Interviewer: The target is the UPF0102 protein AUK58_02385 from Candidatus Moranbacteria: MAKFFVQSLVGSLGEEIGCRYLREKGYKILTTNYCNTLGRRLGEIDIVAEKKKEIVFVEVKTRLGKKEDVIVPEANITKAKLHKLERIASCYLREKNCQTRTYYFDALAIIYDADIKKAFVRHLDHIFL

The starting antibody Fv, with heavy (HC) and light (LC) chains each numbered sequentially, is: VH: QVQLVESGPGLVQPSQSLSITCTVSGFPLDDFMYHWVRQSPGKGLEWLGVIRLYGLVQYNAAFISRLSITKDNSKSQVFFKMNSLQPNDTAVYYCDRREYNAPQFAYWGQGTLVTVSA VL: DVLMTQSPLSLPVSLGDQASISCRSSQTLSRSQSSRVLEWYLQKPGQSPKLLIYKTSIVFYGVPDRFSGSGSGTDFTLKISRVEAEDLGVYYCFQLYLAPRTFGGGTKLEIK

Structure prediction before any mutation:
């Protein structure tokens, strides 16, 4: 019970931090926690953002820790994760009638240091080439 | 063996549409993405667009108003359609299979020449 | 669009020479996963392009180890340590970072 609530708070905090980071970098947040509304549930996208009329689908990974824990960026993007993100992004573009727009997939790796109340963000752009 | 074969019309009249079929063998169609590239003496190699794993498409903005890429997994075919052809669209058109972030299996077809007459 | 400028446009060599081909982009190509967005192709007459190098420096399966690639940011280089007859043709660089994906104009490797 307590671990579930803590993980939920960290996830919500990470998405809030991610949105703030993206806004500071000039992105407009279009939606958060997007899920397809038609057909069977295919997955979710943490943040959908826009910059210079380009759509960016953003995966957020957040954990509690210290600045030095940010070392590994990754994206250990598995084939299964790639397939899930491609499916749900396709749904978004269709539902919003944005299929002609340029789009990219990004990741944010966030470490939140609760002791000093600071977040350390690593932004991996264009992770699916 | 992976094999991609483009099949197109050869000669097209101005303002007509071009349709090219890329037939893929050796692997399931939906495990990879498929790019279209053309090559002309005046403009060299041009990337035209890509169809991704689940039908998500990205087009080169210069062509987006007249280009459509689709696929049929049951036929192992990718379809390229471009409208309103003009003589400067004369080129060899290629389909190209790629994997995300790991192009170890990048395979090009032999290409098909499309000539747009005056 | 990202402009990919190759030099030289033509590179005459003798067999056994070292060859070096330059590719420069008009914009920095990815800062988060630098050098992963650049490829090199060889096209021989009457053939489609064939992949030689991907991720800037990784030699594709079946490509001889006399080929190497390097670079980052805006400047990328393909090198051939000892040119063989089968290496003759036109070399292209290709960036995958920004849409539209773009090729260089080509460098023709030919015998003097």
């Amino acid at each position: 019970m307590a671990k579930f609530f803590v993980q939920s708070l960290v996830g919500s905090l990470g998405e809030e931090i991610g949105c703030r980071y993206l806004r500071e970098k000039g992105y407009k947040i279009l939606t958060t926690n997007y899920c397809n509304t038609l057909g069977r549930r295919l997955g979710e996208i943490d943040i959908v953002a826009e910059k210079k009329k380009e759509i960016v689908f953003v995966e957020v990974k957040t954990r509690l820790g210290k600045k030095e824990d940010v070392i590994v960026p990754e994206a250990n993007i598995t084939k299964a994760k790639l397939h899930k993100l491609e499916r749900i992004a396709s749904c978004y573009l269709r539902e919003k009638n944005c299929q002609t727009r340029t789009y990219y997939f990004d990741a944010l790796a966030i470490i939140y240091d609760a002791d000093i109340k600071k977040a350390f963000v690593r932004h991996l752009d264009h992770i699916f080439l | 063996q992976v094999q991609l074969v483009e099949s197109g019309p050869g000669l097209v009249q101005p303002s007509q549409s071009l349709s090219i079929t890329c037939t893929v063998s050796g692997f399931p169609l939906d495990d990879f993405m498929y790019h279209w590239v053309r090559q002309s003496p005046g403009k060299g190699l041009e990337w035209l667009g890509v169809i991704r794993l689940y039908g998500l498409v990205q087009y080169n903005a210069a062509f987006i108003s007249r280009l459509s890429i689709t696929k049929d997994n049951s036929k192992s075919q990718v379809f390229f359609k471009m409208n309103s052809l003009q003589p400067n669209d004369t080129a060899v058109y290629y389909c190209d299979r790629r994997e995300y972030n790991a192009p170890q299996f990048a395979y090009w077809g032999q290409g098909t020449l499309v000539t747009v007459s005056a | 669009d990202v402009l990919m400028t190759q030099s030289p446009l033509s590179l005459p060599v003798s067999l056994g020479d070292q060859a070096s081909i330059s590719c420069r982009s008009s914009q920095t190509l990815s800062r988060s996963q630098s050098s992963r967005v650049l490829e090199w192709y060889l096209q021989k007459p009457g053939q489609s392009p064939k992949l030689l190098i991907y991720k800037t420096s990784i030699v594709f399966y079946g490509v001889p180890d006399r080929f190497s690639g390097s670079g980052s940011g805006t400047d990328f280089t393909l090198k051939i340590s000892r040119v063989e007859a089968e290496d003759l043709g036109v070399y292209y660089c290709f960036q995958l970072y920004l849409a539209p994906r773009t090729f260089g104009g080509g460098t023709k490797l030919e015998i003097k």

Designer: Every structure and binding outcome here is computed, and none is measured.

Interviewer: After HC leucine 56 to asparagine, in CDR-H2, does the mutant bind more or less avidly?

Designer: Apparently neither; predicted binding is unchanged. Leucine rests against target Ser90, Leu93 and Tyr103. Asparagine gives up Leu93 but hydrogen-bonds to Ser90 and Tyr103, so polar contacts may offset the lost hydrophobic one. The starting design remains our template, the best so far.

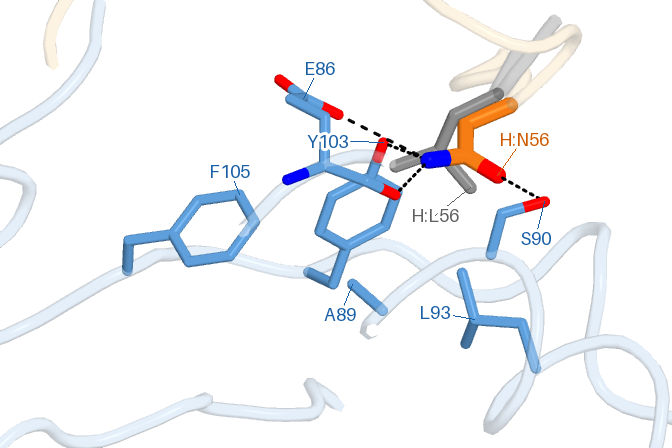
HC leucine 56 to asparagine near target Ser90, Leu93 and Tyr103, with the old side chain gray, the new one orange and target residues blue. The close-ups each come from a single predicted structure, whose polar contacts are dashed; a bond that most other predictions lack is treated as absent in the text.

Interviewer: Does LC arginine 101 to glutamine, in CDR-L3, make binding tighter or looser?

Designer: Neither, in the prediction. Arginine only grazes target Leu129, while glutamine settles against it. Elsewhere, LC Arg31 gains a salt bridge to target Asp125, but HC Asn101 loses its hydrogen bond to the target's Ile127 backbone.

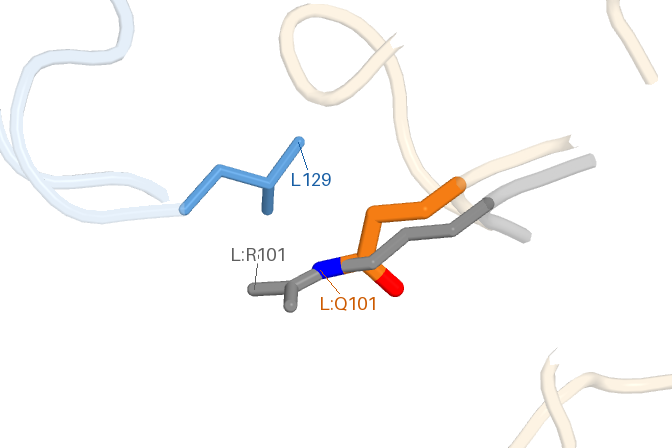
LC arginine 101 to glutamine beside target Leu129.

Interviewer: Is HC tyrosine 54 to alanine, in CDR-H2, worth pursuing?

Designer: Yes, it is predicted to bind better and becomes the template. Tyrosine hydrogen-bonds to target His83 and lies against Arg87. Alanine loses that bond but touches His83 and Glu86, and the backbones of HC residues 53 and 54 now hydrogen-bond to Glu86. A smaller side chain probably lets the loop sit closer to this helix.

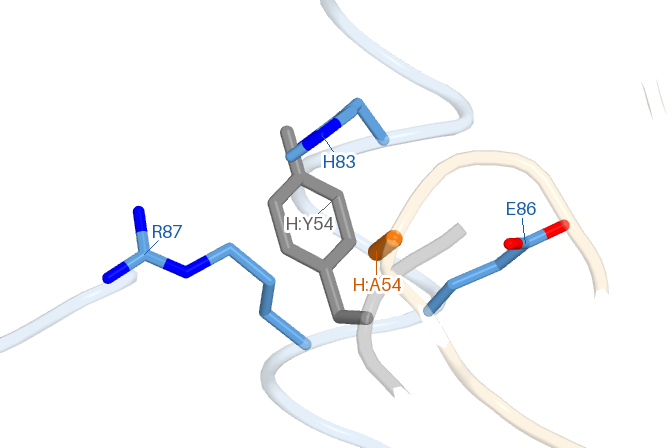
HC tyrosine 54 to alanine with target His83, Glu86 and Arg87.

Interviewer: Would neighboring HC leucine 53 to phenylalanine help or hurt?

Designer: Neither, really, as modelled. Leucine touches target Leu82 and bonds to Glu86 through its backbone. The ring spreads across Leu82, His83 and Glu86, but that hydrogen bond goes, perhaps cancelling the benefit.

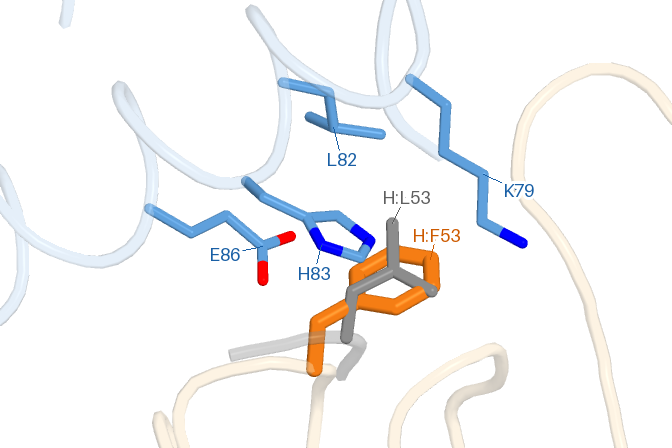
HC leucine 53 to phenylalanine near target Leu82, His83 and Glu86.

Interviewer: With HC valine 57 to isoleucine plus LC arginine 101 to aspartate, is binding more or less avid?

Designer: It looks unchanged in the prediction. Valine's backbone hydrogen bond to target Tyr103 fades to a glancing contact with isoleucine. Aspartate loses arginine's faint touch on target Leu129. The pair is tolerated, and the template stays.

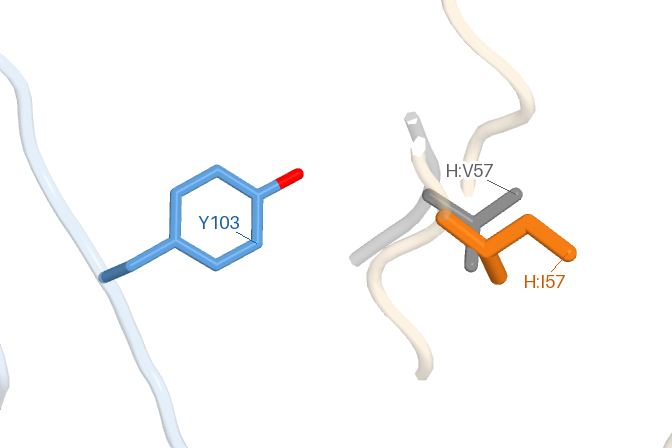
HC valine 57 to isoleucine beside target Tyr103.

Interviewer: Does LC serine 32 to glycine, in CDR-L1, bind more tightly or more loosely than the template?

Designer: It is expected to bind about as well. Serine only brushes target His123, Leu124 and Asp125 here, and glycine makes a backbone hydrogen bond to Asp125. The serine side chain seems dispensable.

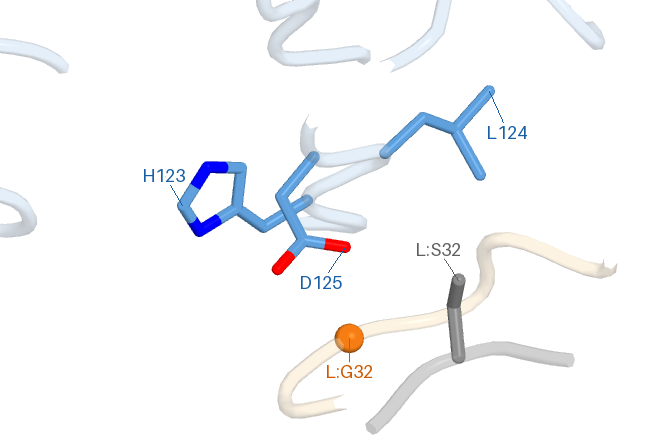
LC serine 32 to glycine near target His123, Leu124 and Asp125.

Interviewer: Is HC valine 57 to leucine with LC leucine 96 to aspartate worth pursuing?

Designer: Not for predicted binding, which stays level. HC Leu57 keeps the backbone bond to target Tyr103, an interaction that needs no particular side chain. In CDR-L3, aspartate retains little of leucine's hydrophobic contact with target Leu129, at no evident net cost.

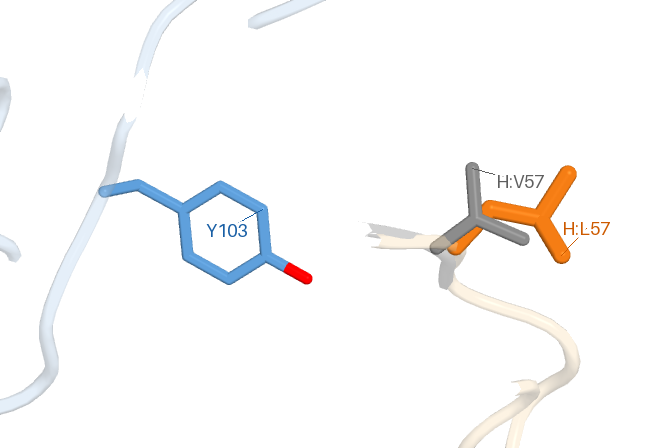
HC valine 57 to leucine beside target Tyr103.

Interviewer: Would LC alanine 99 to isoleucine, in CDR-L3, help or hurt?

Designer: Help, by the prediction, so it joins HC Ala54 in the template. Alanine offers just a backbone hydrogen bond to target Tyr104. Isoleucine keeps it and lays its branched side chain against Thr102 and Tyr104. Covering that surface plausibly outweighs the contacts lost between HC Tyr100 and target Phe128, and between LC Leu96 and target Leu129.

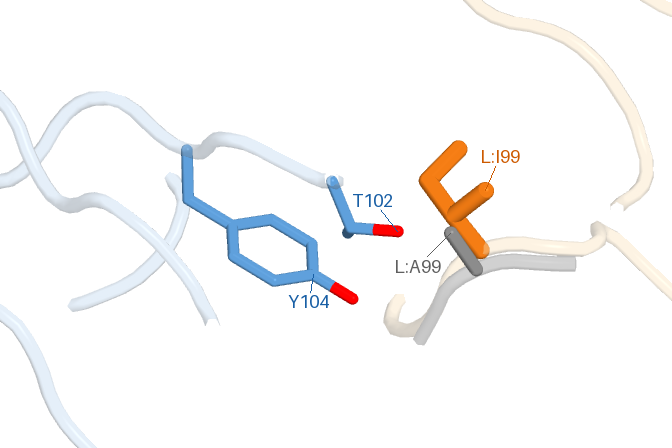
LC alanine 99 to isoleucine with target Thr102 and Tyr104.

Interviewer: After HC leucine 53 to isoleucine and HC alanine 102 to tyrosine, does it bind more or less avidly?

Designer: Neither, the model suggests. Isoleucine keeps leucine's contact with target His83 but loses Leu82 and the backbone bond to Glu86. Position 102, in CDR-H3, has no lasting target contact with either residue.

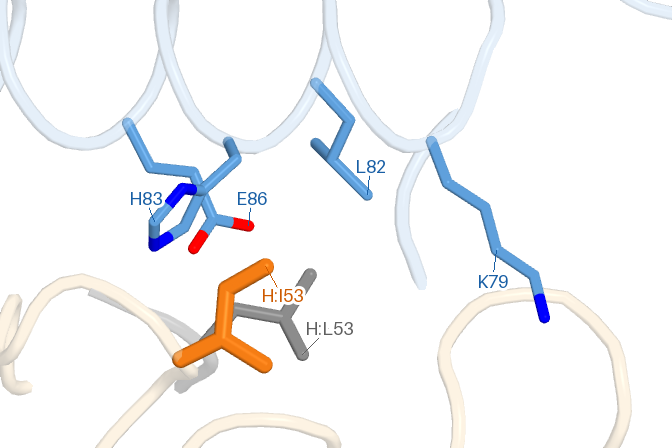
HC leucine 53 to isoleucine near target Leu82, His83 and Glu86.

Interviewer: And HC leucine 53 to isoleucine alone: tighter or looser?

Designer: Again, predicted binding matches the template, with the same retreat to target His83. Position 53 seems to accept several hydrophobic shapes, and the tyrosine apparently adds little in the previous mutant.

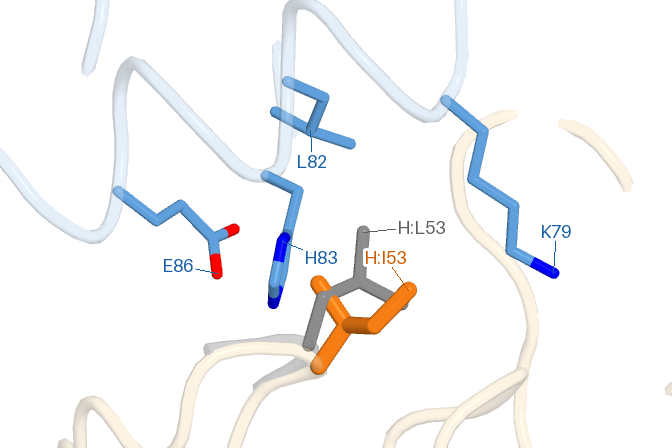
HC leucine 53 to isoleucine with target Lys79, Leu82, His83 and Glu86.

Interviewer: Is LC arginine 31 to lysine, in CDR-L1, worth pursuing?

Designer: Not for binding, which is computed to be unchanged. The substitution preserves the positive charge, and neither side chain steadily engages the target.

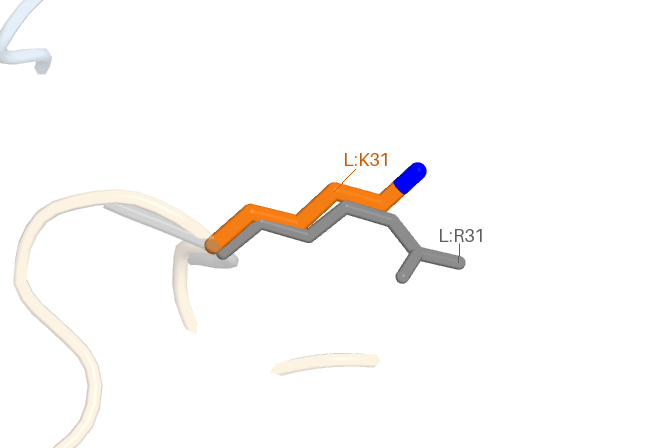
LC arginine 31 to lysine, with no target residue close enough to draw.

Interviewer: Would HC alanine 102 to tyrosine together with LC arginine 101 to leucine help or hurt?

Designer: They are predicted to help, and both enter the template. Their own contacts don't explain it: HC Tyr102 still makes no steady contact, and LC Leu101 only skims target Leu129, losing arginine's hydrogen bond to its backbone.

Elsewhere, LC Ser32 loses its bonds to target Asp125, while HC Arg52 gains contact with target Tyr103 and Phe105 and bonds to the Phe128 backbone. The benefit may therefore be indirect. Tyrosine shows no gain earlier, but leucine is never tried alone, so neither can take the credit.

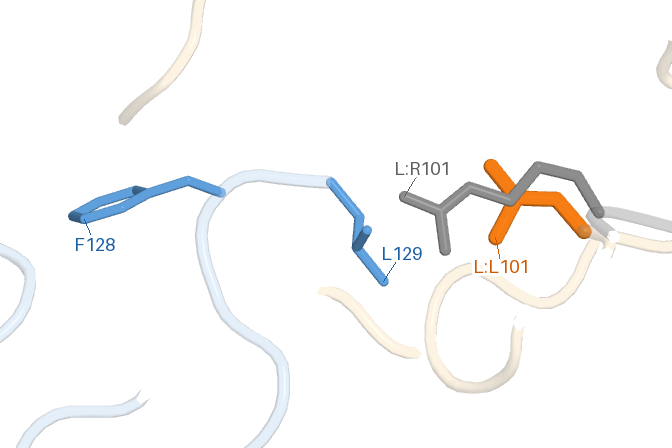
LC arginine 101 to leucine near target Phe128 and Leu129.

Interviewer: After HC arginine 52 to lysine and HC alanine 54 to histidine, is binding more or less avid?

Designer: Less avid, the prediction says, so the template stands. Lysine still touches target Glu86 and bonds to the Phe128 backbone, but loses arginine's salt bridge to Glu86 and its contacts with Tyr103 and Phe105. Arginine's broad, flat guanidinium group may be better at combining charge pairing with aromatic contact.

Histidine, like the original tyrosine, hydrogen-bonds to target His83 and lacks alanine's backbone bond to Glu86. That fits a preference for a small residue, though either substitution could be responsible.

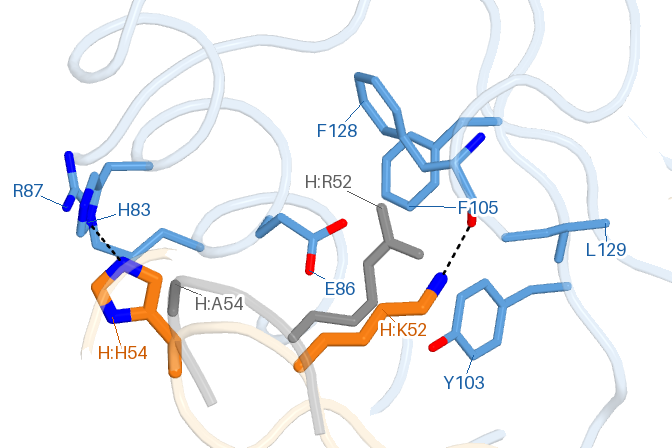
HC arginine 52 to lysine and alanine 54 to histidine with target His83, Glu86, Tyr103, Phe105 and Phe128.

Interviewer: Does LC serine 35 to phenylalanine, in CDR-L1, tighten or loosen binding?

Designer: Neither, as computed. Serine has no stable contact, and the ring merely grazes target Glu74, probably burying too little surface to matter.

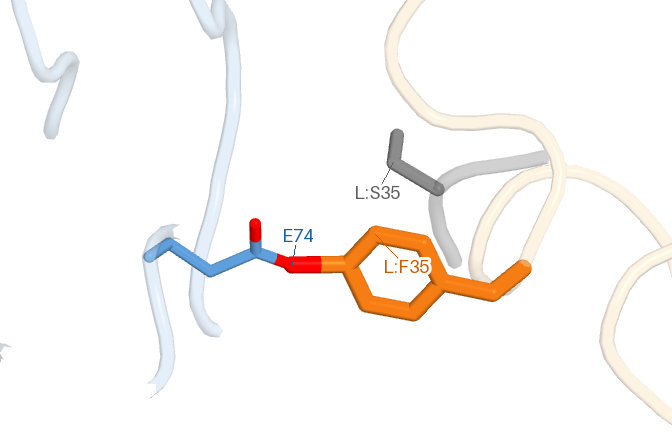
LC serine 35 to phenylalanine near target Glu74.

Interviewer: Is the adjacent LC arginine 36 to tyrosine worth pursuing?

Designer: Not for binding; the prediction is unchanged. Arginine makes no sustained contact, and tyrosine just reaches target Glu74. This stretch of loop seems peripheral.

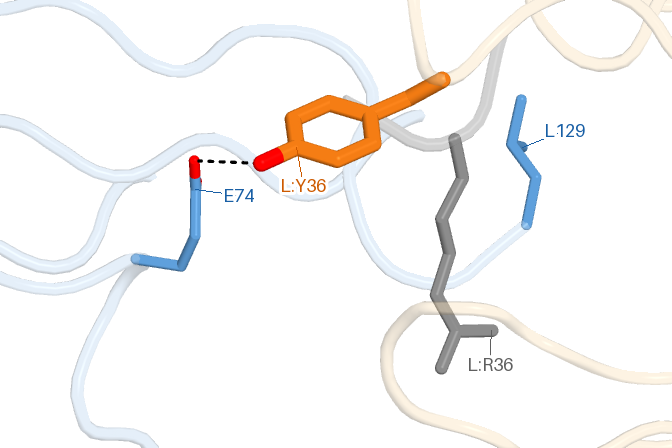
LC arginine 36 to tyrosine near target Glu74 and Leu129.

Interviewer: Which design is best overall?

Designer: The template carrying HC Ala54, HC Tyr102, LC Ile99 and LC Leu101. It is predicted to bind far better than the start, with a confidently modelled interface.

Its sequence is: VH: QVQLVESGPGLVQPSQSLSITCTVSGFPLDDFMYHWVRQSPGKGLEWLGVIRLAGLVQYNAAFISRLSITKDNSKSQVFFKMNSLQPNDTAVYYCDRREYNYPQFAYWGQGTLVTVSA VL: DVLMTQSPLSLPVSLGDQASISCRSSQTLSRSQSSRVLEWYLQKPGQSPKLLIYKTSIVFYGVPDRFSGSGSGTDFTLKISRVEAEDLGVYYCFQLYLIPLTFGGGTKLEIK

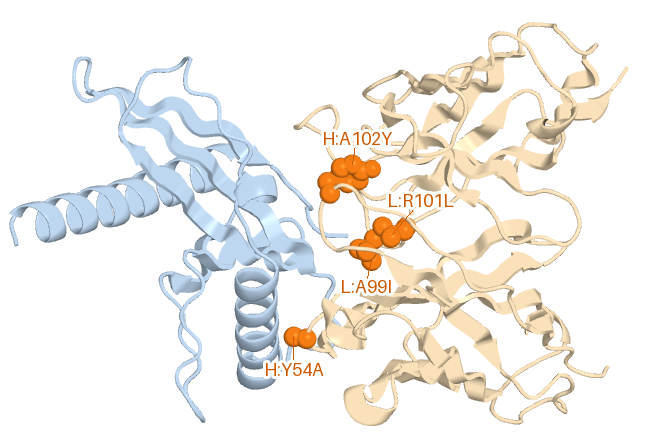
The final complex, target pale blue and binder pale orange, with side chains that differ from the start as orange spheres.

Interviewer: What does this target want from a binder?

Designer: The predictions favor a CDR-H2 fitted closely to the target helix bearing His83 and Glu86. That means a small residue at HC 54, with arginine at HC 52 pairing with Glu86 and touching Tyr103 and Phe105. HC 53 accepts various hydrophobic side chains, and HC 56 takes leucine or asparagine.

Along the target's strand, they favor hydrogen bonds from HC 57 and Gln58 to Tyr103, and from the LC 99 backbone to Tyr104, with a branched hydrophobic side chain there covering Thr102 and Tyr104. HC Tyr102 and LC Leu101 are best kept together.

Other contacts look worth preserving, though no substitution tests them: HC Tyr100 against target Leu82 and Phe128, HC Asp31 pairing with target Lys79, and LC Tyr97 bonding to target Asp125 and His126. Avoid a ring at HC 54, particularly alongside lysine at HC 52, and expect little from adding aromatic bulk at the fringe of CDR-L1.